Interviewer: The target is a DUF551 domain-containing protein from Pseudomonas: MSDWIKCSERLPPIRQHVLAYRLGRKTNDGPFFAMTCGNEHRPWRYIDGDRCDITPTHWQPLPSPPTE

The starting design is an antibody Fv: VH: EVQLVESGGGLVKPGGSLRLSCAASGFTVSSSNMHWVRQTPEKRLEWVATITSGGGTTYFPDSVKGRFTISRDNAKNSLYLQMNSLRAEDTAVYYCARQVSRIIGSKQIILKVWGQGTTVTVSS VL: DIVMTQTPLSLSVTPGQPASISCKSSQRLVDSQGRNVLNWYLQKPGQSPQLLIYYGSKRVSGVPDRFSGSGSGTDFTLKISRVEAEDVGVYYCMQGLQYPVTFGGGTKVEIK

Backbone model:
Amino acid sequence: MSDWIKCSERLPPIRQHVLAYRLGRKTNDGPFFAMTCGNEHRPWRYIDGDRCDITPTHWQPLPSPPTE
Amino acid sequence: EVQLVESGGGLVKPGGSLRLSCAASGFTVSSSNMHWVRQTPEKRLEWVATITSGGGTTYFPDSVKGRFTISRDNAKNSLYLQMNSLRAEDTAVYYCARQVSRIIGSKQIILKVWGQGTTVTVSS
Amino acid sequence: DIVMTQTPLSLSVTPGQPASISCKSSQRLVDSQGRNVLNWYLQKPGQSPQLLIYYGSKRVSGVPDRFSGSGSGTDFTLKISRVEAEDVGVYYCMQGLQYPVTFGGGTKVEIK
């Protein structure tokens, strides 16, 4: 099972690419690739650098690459 | 900041050739699908070329297929449009545009970043 | 090819009044995951096109909330709740579902 982390509990390390998800009351958006930057109020960006207009509520780390 | 700057437009006679350039900054050009879109004198927007991020696939509408070629140079972080056998109908402002991705698994073309355009006039 | 039909061709709007622009497609603009693949652009005088709305209704970060997109399937609407002077320009819808990528013919919005 996936281990989603609430953004309200903690954010990923700055510039780490993660899976993000917005879990809403009536609608959901995701998953999408995202990262945080050091901006205090709206830290989330898509991995292309754009500020997220879909604000994540949850995230999880990307899996490690395979070793073969 | 993400920017695209087109160049290489000019006046050319029918049957001629022209190569447009698009210099990208603020992102790596190979990380995104890249497009050329033209705007006619009547202000209609027409998509004219796509190159995928991997560079293995290109797309063209029938109106330019076989006459236009799209390519990129990763070392120069630049996109190119080679236009051959030009016709009066090819007169337009040519924009390069960057596709962005949002939801994983969604096949969508979202053109977020556009350059300022370069003007091509095909006239006798 | 998917034909995109915009109406009206032009609008003259008193400042502070609403505006509504229609875009109809010849085929449904829904991807295999049920999302609308319809974008709205504004081209202000002397500028290149600027993305306002994607997925039919998602506002790009920084676009004022007086802009809203609605509709689904083949019928889409862009609304401006209170038109301001900076909203003048030509509005285009675009389908991003399949090649060839196609645009509506444009709707010119100007202030009376």
């Amino acid at each position: 099972m996936s281990d989603w982390i609430k953004c309200s509990e903690r954010l990923p390390p700055i510039r780490q690419h993660v899976l993000a998800y917005r879990l809403g009351r009536k609608t959901n958006d995701g998953p999408f690739f995202a990262m945080t930057c050091g901006n205090e109020h709206r830290p989330w960006r898509y991995i292309d650098g754009d500020r997220c207009d879909i604000t994540p509520t949850h995230w999880q780390p990307l899996p490690s690459p395979p070793t073969e | 900041e993400v920017q695209l700057v087109e160049s290489g437009g000019g006046l050319v006679k029918p049957g001629g050739s022209l190569r447009l350039s698009c210099a990208a900054s603020g992102f790596t050009v190979s990380s995104s699908n890249m497009h050329w879109v033209r705007q006619t004198p009547e202000k209609r927007l027409e998509w004219v070329a796509t190159i995928t991020s991997g560079g293995g696939t290109t797309y063209f509408p029938d109106s330019v297929k076989g006459r236009f070629t799209i390519s990129r140079d990763n070392a120069k972080n630049s996109l190119y449009l080679q236009m051959n056998s030009l016709r009066a109908e090819d007169t337009a402002v040519y924009y390069c545009a960057r596709q962005v991705s949002r939801i994983i698994g969604s096949k969508q073309i979202i053109l977020k970043v556009w350059g300022q355009g370069t003007t091509v006039t095909v006239s006798s | 090819d998917i034909v995109m039909t915009q109406t009206p061709l032009s609008l003259s709007v008193t400042p502070g009044q609403p505006a509504s622009i229609s875009c109809k497609s010849s085929q449904r603009l829904v991807d295999s995951q049920g999302r609308n693949v319809l974008n709205w652009y504004l081209q202000k005088p002397g500028q290149s096109p600027q993305l306002l709305i994607y997925y039919g209704s998602k506002r790009v970060s920084g676009v004022p909330d007086r802009f809203s997109g609605s509709g689904s399937g083949t019928d889409f609407t862009l609304k401006i709740s209170r038109v301001e002077a900076e909203d003048v320009g030509v509005y285009y819808c675009m389908q991003g579902l399949q090649y060839p990528v196609t645009f509506g013919g444009g709707t010119k919005v100007e202030i009376k």

How does it sit on the target?

Designer: Structures and binding outcomes alike are computed here, not measured. HC and LC mark the antibody's heavy and light chains, each numbered sequentially.

In CDR-H3, HC Arg102 rests against target Tyr46 and forms salt bridges with target Asp48 and Asp50, while HC Lys112 also pairs with Asp50. HC Ile103 lies against target Asp29 and Gly30, and HC Ile104 covers target Pro31, Phe32 and Phe33. LC Tyr54 and the backbone of LC Ser61 hydrogen-bond to target Asp53. LC Lys58 pairs with target Asp29, though it sits near the like charge of target Arg22.

Interviewer: With HC Ile104→Val, would the binder hold the target more firmly?

Designer: No, less firmly, the prediction says. Valine keeps the backbone hydrogen bond to target Pro31 and still meets Pro31, Phe32 and Phe33. The partners are unchanged, so the inference is that a side chain one carbon smaller fills this hydrophobic patch less well.

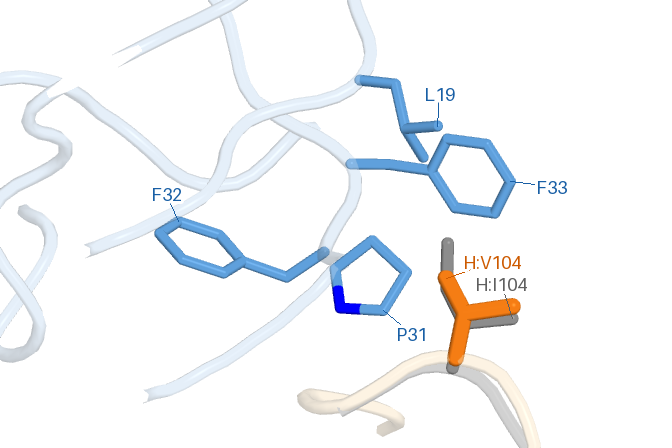
HC Ile104→Val, with the old side chain gray, the new one orange, and target Leu19, Pro31, Phe32 and Phe33 blue. Here and below, any dashes link polar atoms that lie close in one sampled model; the text follows the consensus of the predictions, so the two can differ.

Interviewer: Does HC Arg102→Tyr/Lys112→Leu retain less affinity than the working design, our best so far?

Designer: Yes, far less predicted affinity. The original residues supply the salt bridges to target Asp48 and Asp50, and the candidate cannot be placed reliably. Removing positive charge opposite an acidic loop is a likely cause, though the replacements cannot be judged separately.

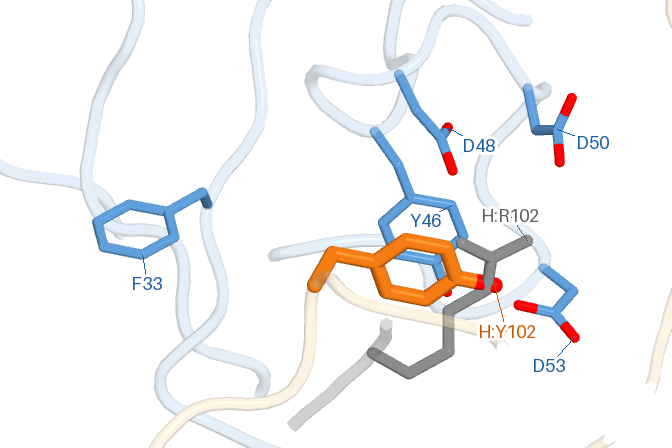
HC Arg102→Tyr with target Phe33, Tyr46, Asp48, Asp50 and Asp53.

Interviewer: Does HC Val100→Tyr disrupt association with the target?

Designer: Yes, modelled association is weakened. This CDR-H3 valine only grazes target Asp48 and Asp50, and the tyrosine version has no dependable binding arrangement. The position may have little tolerance for a larger side chain.

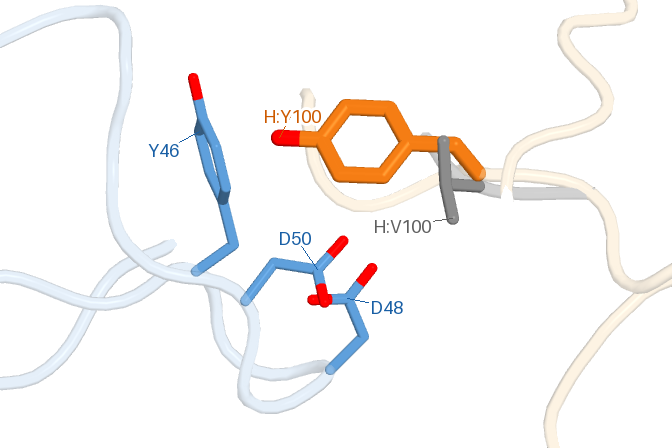
HC Val100→Tyr, overlaid on the working design's pose, with target Tyr46, Asp48 and Asp50.

Interviewer: Would HC Arg98→Ala/Ile104→Thr give a firmer hold?

Designer: No, a much looser one is predicted. HC Arg98, at the base of CDR-H3, has only marginal contact with target Asp48, whereas HC Ile104 sits on the hydrophobic patch. The new contacts are uncertain. Threonine's hydroxyl may suit that patch poorly, and alanine may deprive the loop of support.

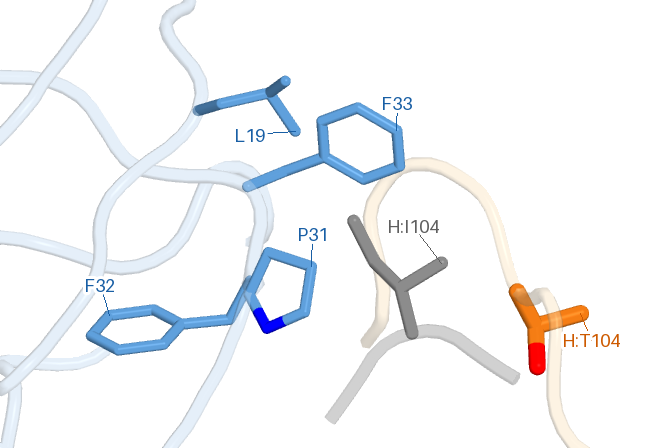
HC Ile104→Thr, overlaid on the working design's pose, with target Leu19, Pro31, Phe32 and Phe33.

Interviewer: Does the HC Ile103→Gly/Ile104→Val candidate keep less affinity?

Designer: Yes, it is expected to keep far less. The isoleucines normally cover the target from Asp29 to Phe33, and no trustworthy pose emerges without them. Since valine alone costs less, glycine probably adds to the damage by removing a side chain and loosening the loop.

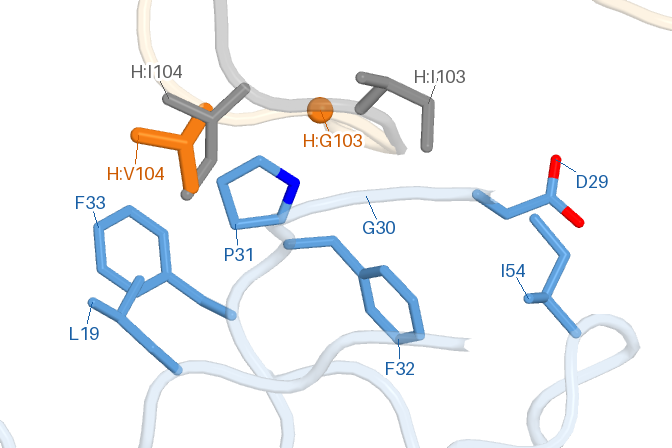
HC Ile103→Gly/Ile104→Val with target Leu19, Asp29, Gly30, Pro31, Phe32, Phe33 and Ile54.

Interviewer: Is association disrupted by HC Arg102→Met/Ile104→Phe?

Designer: Yes, severely, in the prediction. Methionine is long like arginine but cannot form salt bridges with target Asp48 and Asp50. Phenylalanine stays hydrophobic, yet its ring may fit poorly against target Phe32 and Phe33. With the pose unresolved, either explanation is tentative.

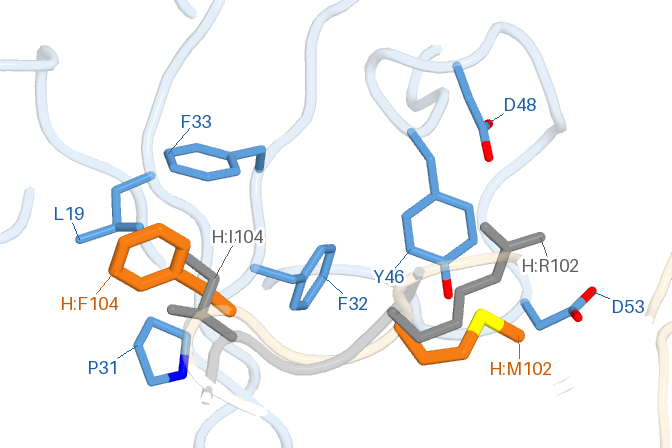
HC Arg102→Met/Ile104→Phe with target Leu19, Pro31, Phe32, Phe33, Tyr46, Asp48 and Asp53.

Interviewer: Would the binder grip more firmly with HC Arg98→Tyr?

Designer: No, its computed grip is far weaker. The arginine only brushes target Asp48, and the candidate has no reliable placement, so direct contacts do not explain the size of the loss. The arginine may shape CDR-H3 or contribute useful charge.

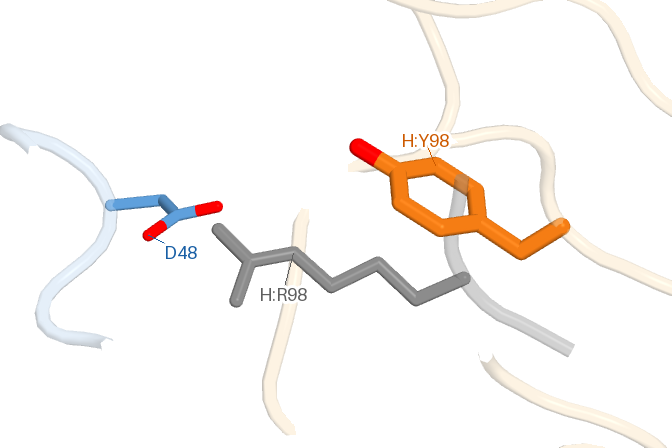
HC Arg98→Tyr with target Asp48.

Interviewer: Does HC Lys112→Arg/LC Ser61→Ala retain less affinity than the working design?

Designer: No, it is predicted to hold more, and both replacements are carried forward. HC Arg112 keeps the salt bridge to target Asp50, though it loses lysine's packing there. In CDR-L2, LC Ala61 keeps the backbone hydrogen bond to target Asp53 and now nestles against Arg51 and Asp53. The gain could come from that snugger fit, from arginine's broader charged group, or from both.

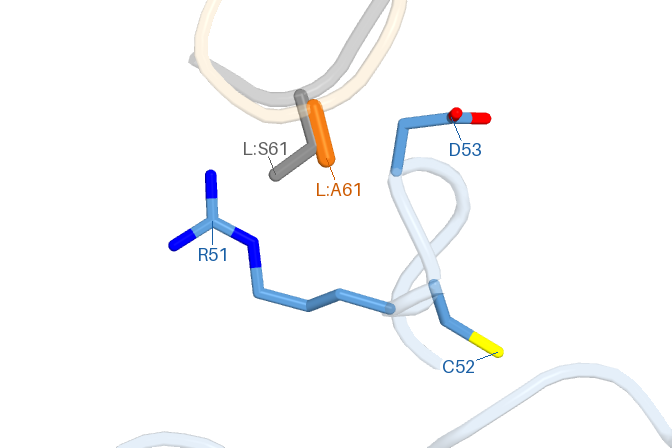
LC Ser61→Ala with target Arg51, Cys52 and Asp53.

Interviewer: Does HC Ile104→Phe/LC Tyr54→Asn disrupt association?

Designer: Yes, modelled association suffers greatly. In the working design, the framework residue LC Tyr54 hydrogen-bonds to target Tyr46 and Asp53. Asparagine is probably too short to do the same, while phenylalanine may crowd the patch around target Phe33. The candidate's own contacts remain uncertain.

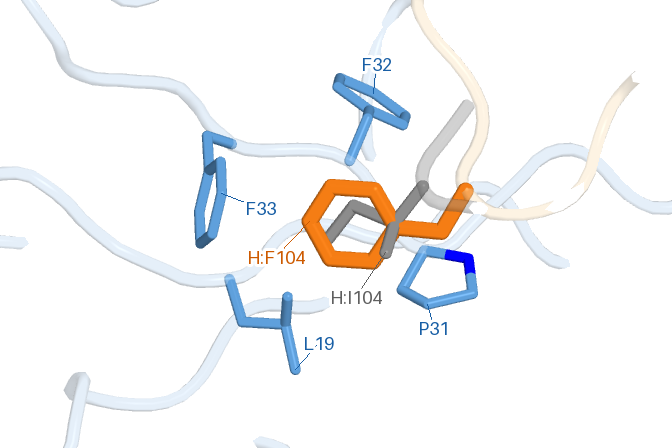
HC Ile104→Phe with target Leu19, Pro31, Phe32 and Phe33.

Interviewer: Would HC Ser101→Lys/LC Arg59→Asn hold the target more firmly?

Designer: Yes, more firmly by prediction, so both join the working design. Before and after, HC position 101 only skims target Asp48, and LC position 59 only skims target Asp53. The contacts do not explain the gain. Lysine may add longer-range attraction to the acidic loop, but its contribution is not isolated.

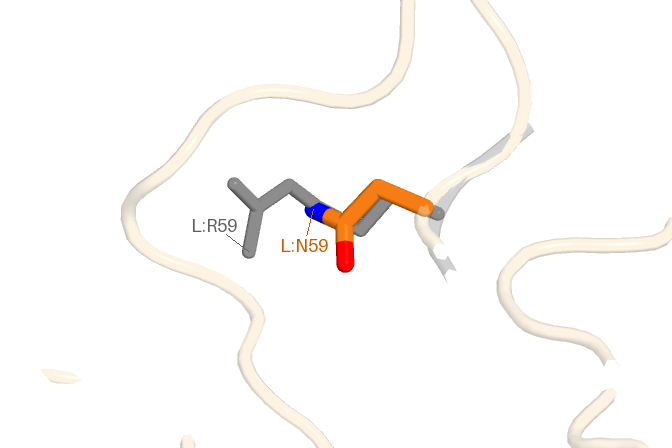
LC Arg59→Asn, with no target residue close enough to be drawn.

Interviewer: Is less affinity left after HC Arg102→Phe/LC Val60→Arg?

Designer: Yes, much less is expected. Phenylalanine might still lie against target Tyr46, but it cannot pair with Asp48 and Asp50. LC Val60 scarcely reaches target Asp53, and putting a positive charge there does not rescue the candidate, whose pose is unresolved.

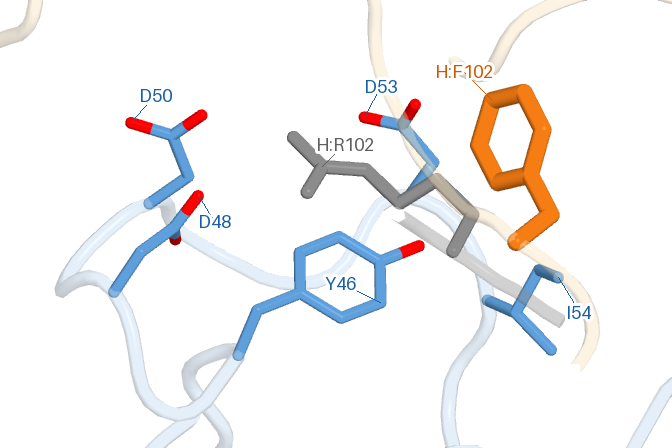
HC Arg102→Phe with target Tyr46, Asp48, Asp50, Asp53 and Ile54.

Interviewer: Does HC Val100→Ile interfere with association?

Designer: Yes, predicted association falls sharply. Valine makes only glancing contact with target Asp48, and the isoleucine version cannot be positioned with confidence, so contacts offer little explanation. Both larger residues tried here lose ground, which suggests limited room within the loop.

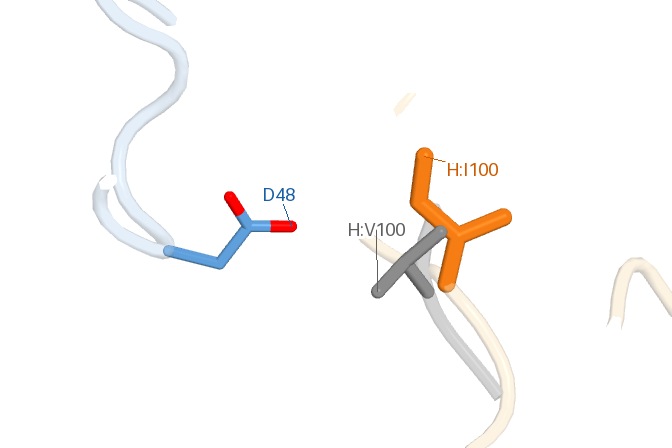
HC Val100→Ile, overlaid on the working design's pose, with target Asp48.

Interviewer: Would HC Arg102→His/Arg112→Tyr tighten the hold?

Designer: No, the modelled hold is far weaker. Both arginines pair with target Asp50, and HC Arg102 also pairs with target Asp48. Histidine is shorter and mostly uncharged at neutral pH, and tyrosine is neutral. No dependable pose results, plausibly because the acidic loop loses its partners.

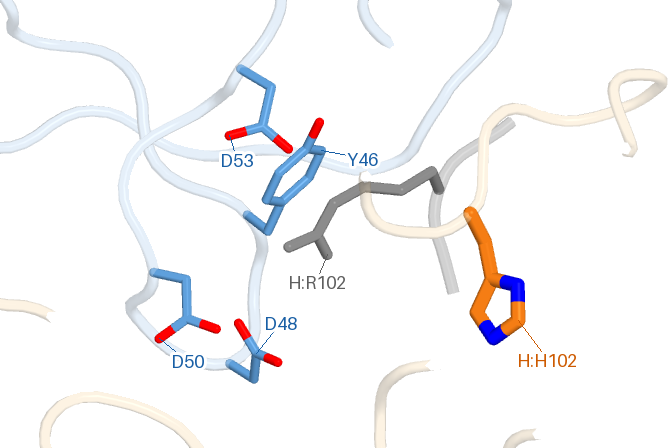
HC Arg102→His with target Tyr46, Asp48, Asp50 and Asp53.

Interviewer: Does LC Tyr54→Asn on its own retain less affinity?

Designer: Yes, computed affinity drops. The hydrogen bonds to target Tyr46 and Asp53 disappear, and asparagine hardly reaches Asp53. LC Ala61 also loses its backbone hydrogen bond and packing with that aspartate, so the tyrosine seems to help seat the neighbouring loop too.

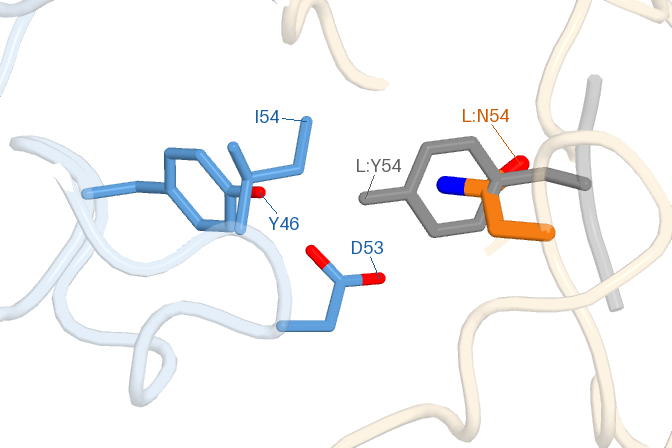
LC Tyr54→Asn with target Tyr46, Asp53 and Ile54.

Interviewer: Does LC Lys58→His/Ala61→Asn disrupt association?

Designer: Yes, a large disruption is predicted. Histidine is unlikely to preserve lysine's salt bridge to target Asp29, and asparagine may be too bulky where alanine meets target Arg51 and Asp53. The new arrangement is uncertain, and neither replacement can be blamed alone.

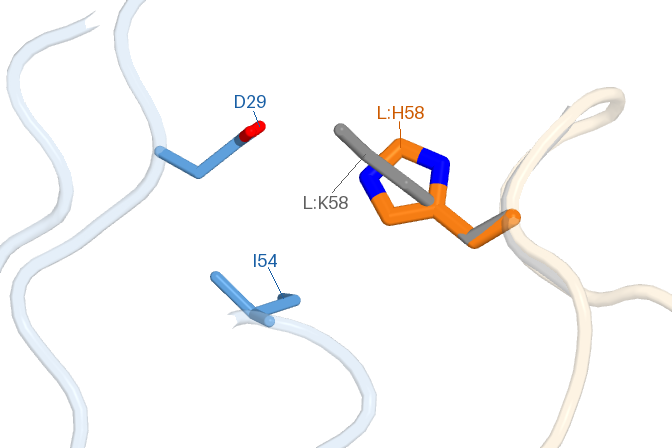
LC Lys58→His, overlaid on the working design's pose, with target Asp29 and Ile54.

Interviewer: With LC Arg35→Tyr, would the binder hold on more firmly?

Designer: Yes, a firmer hold is predicted, and the working design takes up this replacement. The CDR-L1 arginine merely brushes target Gly30, whereas tyrosine hydrogen-bonds to target Asp29. Elsewhere, HC Arg112 gains packing against target Asp50, and LC Lys58 against target Ile54. A well-placed hydroxyl apparently offers more than an unpaired positive charge, even near an aspartate.

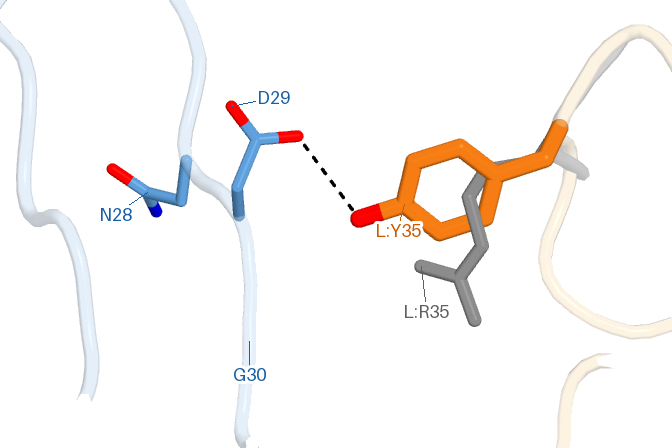
LC Arg35→Tyr with target Asn28, Asp29 and Gly30.

Interviewer: Does HC Arg102→Leu/Ile104→Leu keep less affinity than that working design?

Designer: Yes, far less, as modelled. Leucine at HC position 102 has no charge for target Asp48 and Asp50. At HC position 104 it keeps isoleucine's size but branches differently, which may alter the fit against target Pro31, Phe32 and Phe33. There is no reliable pose to confirm either idea.

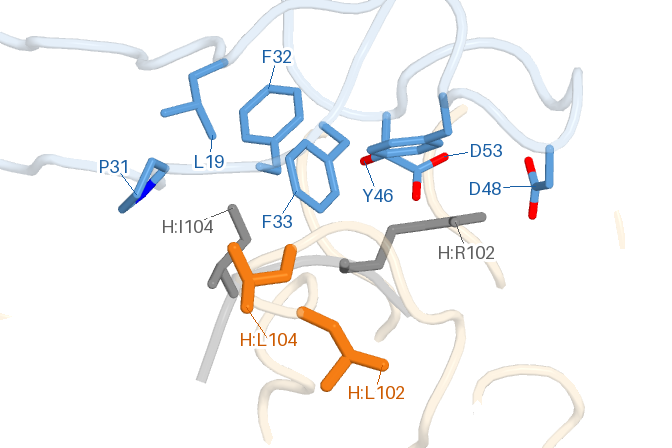
HC Arg102→Leu/Ile104→Leu with target Leu19, Pro31, Phe32, Phe33, Tyr46, Asp48 and Asp53.

Interviewer: Is association disrupted by LC Tyr54→Met/Asn59→Tyr?

Designer: Yes, heavily, according to the prediction. Methionine touches target Ile54 but gives up tyrosine's hydrogen bonds to target Tyr46 and Asp53. LC position 59 stays at the fringe of target Asp53, and HC Arg112 loses its packing against target Asp50. The missing hydrogen bonds are a plausible cause, although either replacement may contribute.

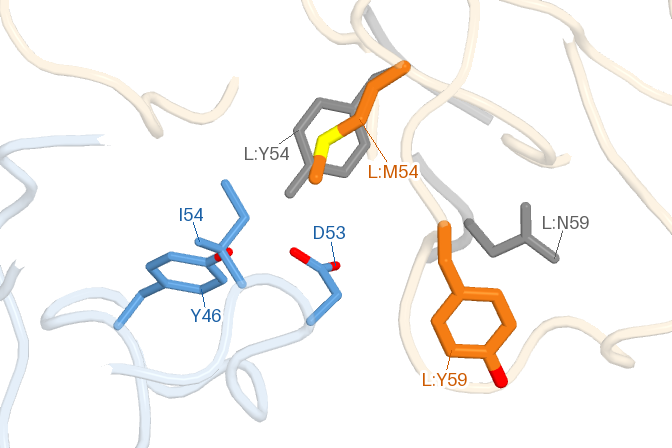
LC Tyr54→Met/Asn59→Tyr with target Tyr46, Asp53 and Ile54.

Interviewer: Which candidate ranks highest overall?

Designer: The one combining HC Ser101→Lys/Lys112→Arg with LC Arg35→Tyr/Arg59→Asn/Ser61→Ala. Its predicted binding is far better than the starting design's, and its interface is modelled with confidence.

Its sequence is: VH: EVQLVESGGGLVKPGGSLRLSCAASGFTVSSSNMHWVRQTPEKRLEWVATITSGGGTTYFPDSVKGRFTISRDNAKNSLYLQMNSLRAEDTAVYYCARQVKRIIGSKQIILRVWGQGTTVTVSS VL: DIVMTQTPLSLSVTPGQPASISCKSSQRLVDSQGYNVLNWYLQKPGQSPQLLIYYGSKNVAGVPDRFSGSGSGTDFTLKISRVEAEDVGVYYCMQGLQYPVTFGGGTKVEIK

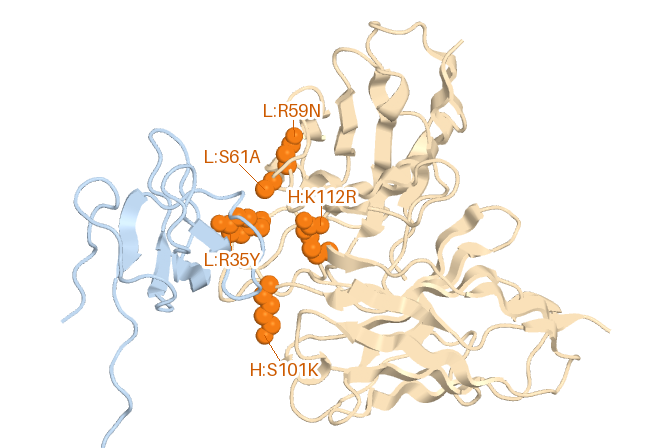
The whole final complex, with the target pale blue, the binder pale orange, and side chains that differ from the start as orange spheres.

Interviewer: So what does this target want from a binder?

Designer: The predictions favor long, positive side chains that reach its aspartates: HC Arg102 and Arg112 at the target's Asp48 and Asp50 loop, and LC Lys58 at target Asp29. They favor isoleucines at HC positions 103 and 104 along the target stretch from Asp29 to Phe33, with even valine falling short at 104. Tyrosines supply hydrogen bonds, from LC position 35 to target Asp29 and from LC position 54 to target Tyr46 and Asp53. A small residue at LC position 61 appears to suit target Arg51 and Asp53, though alanine is only assessed alongside HC Arg112, just as HC Lys101 is only assessed alongside LC Asn59.

The predictions argue against enlarging HC Val100 or replacing HC Arg98, however little they touch the target, and against giving up LC Tyr54. Every candidate lacking HC Arg102 also fares far worse, always with another replacement present, so the cautious choice is to keep that charge facing the acidic loop.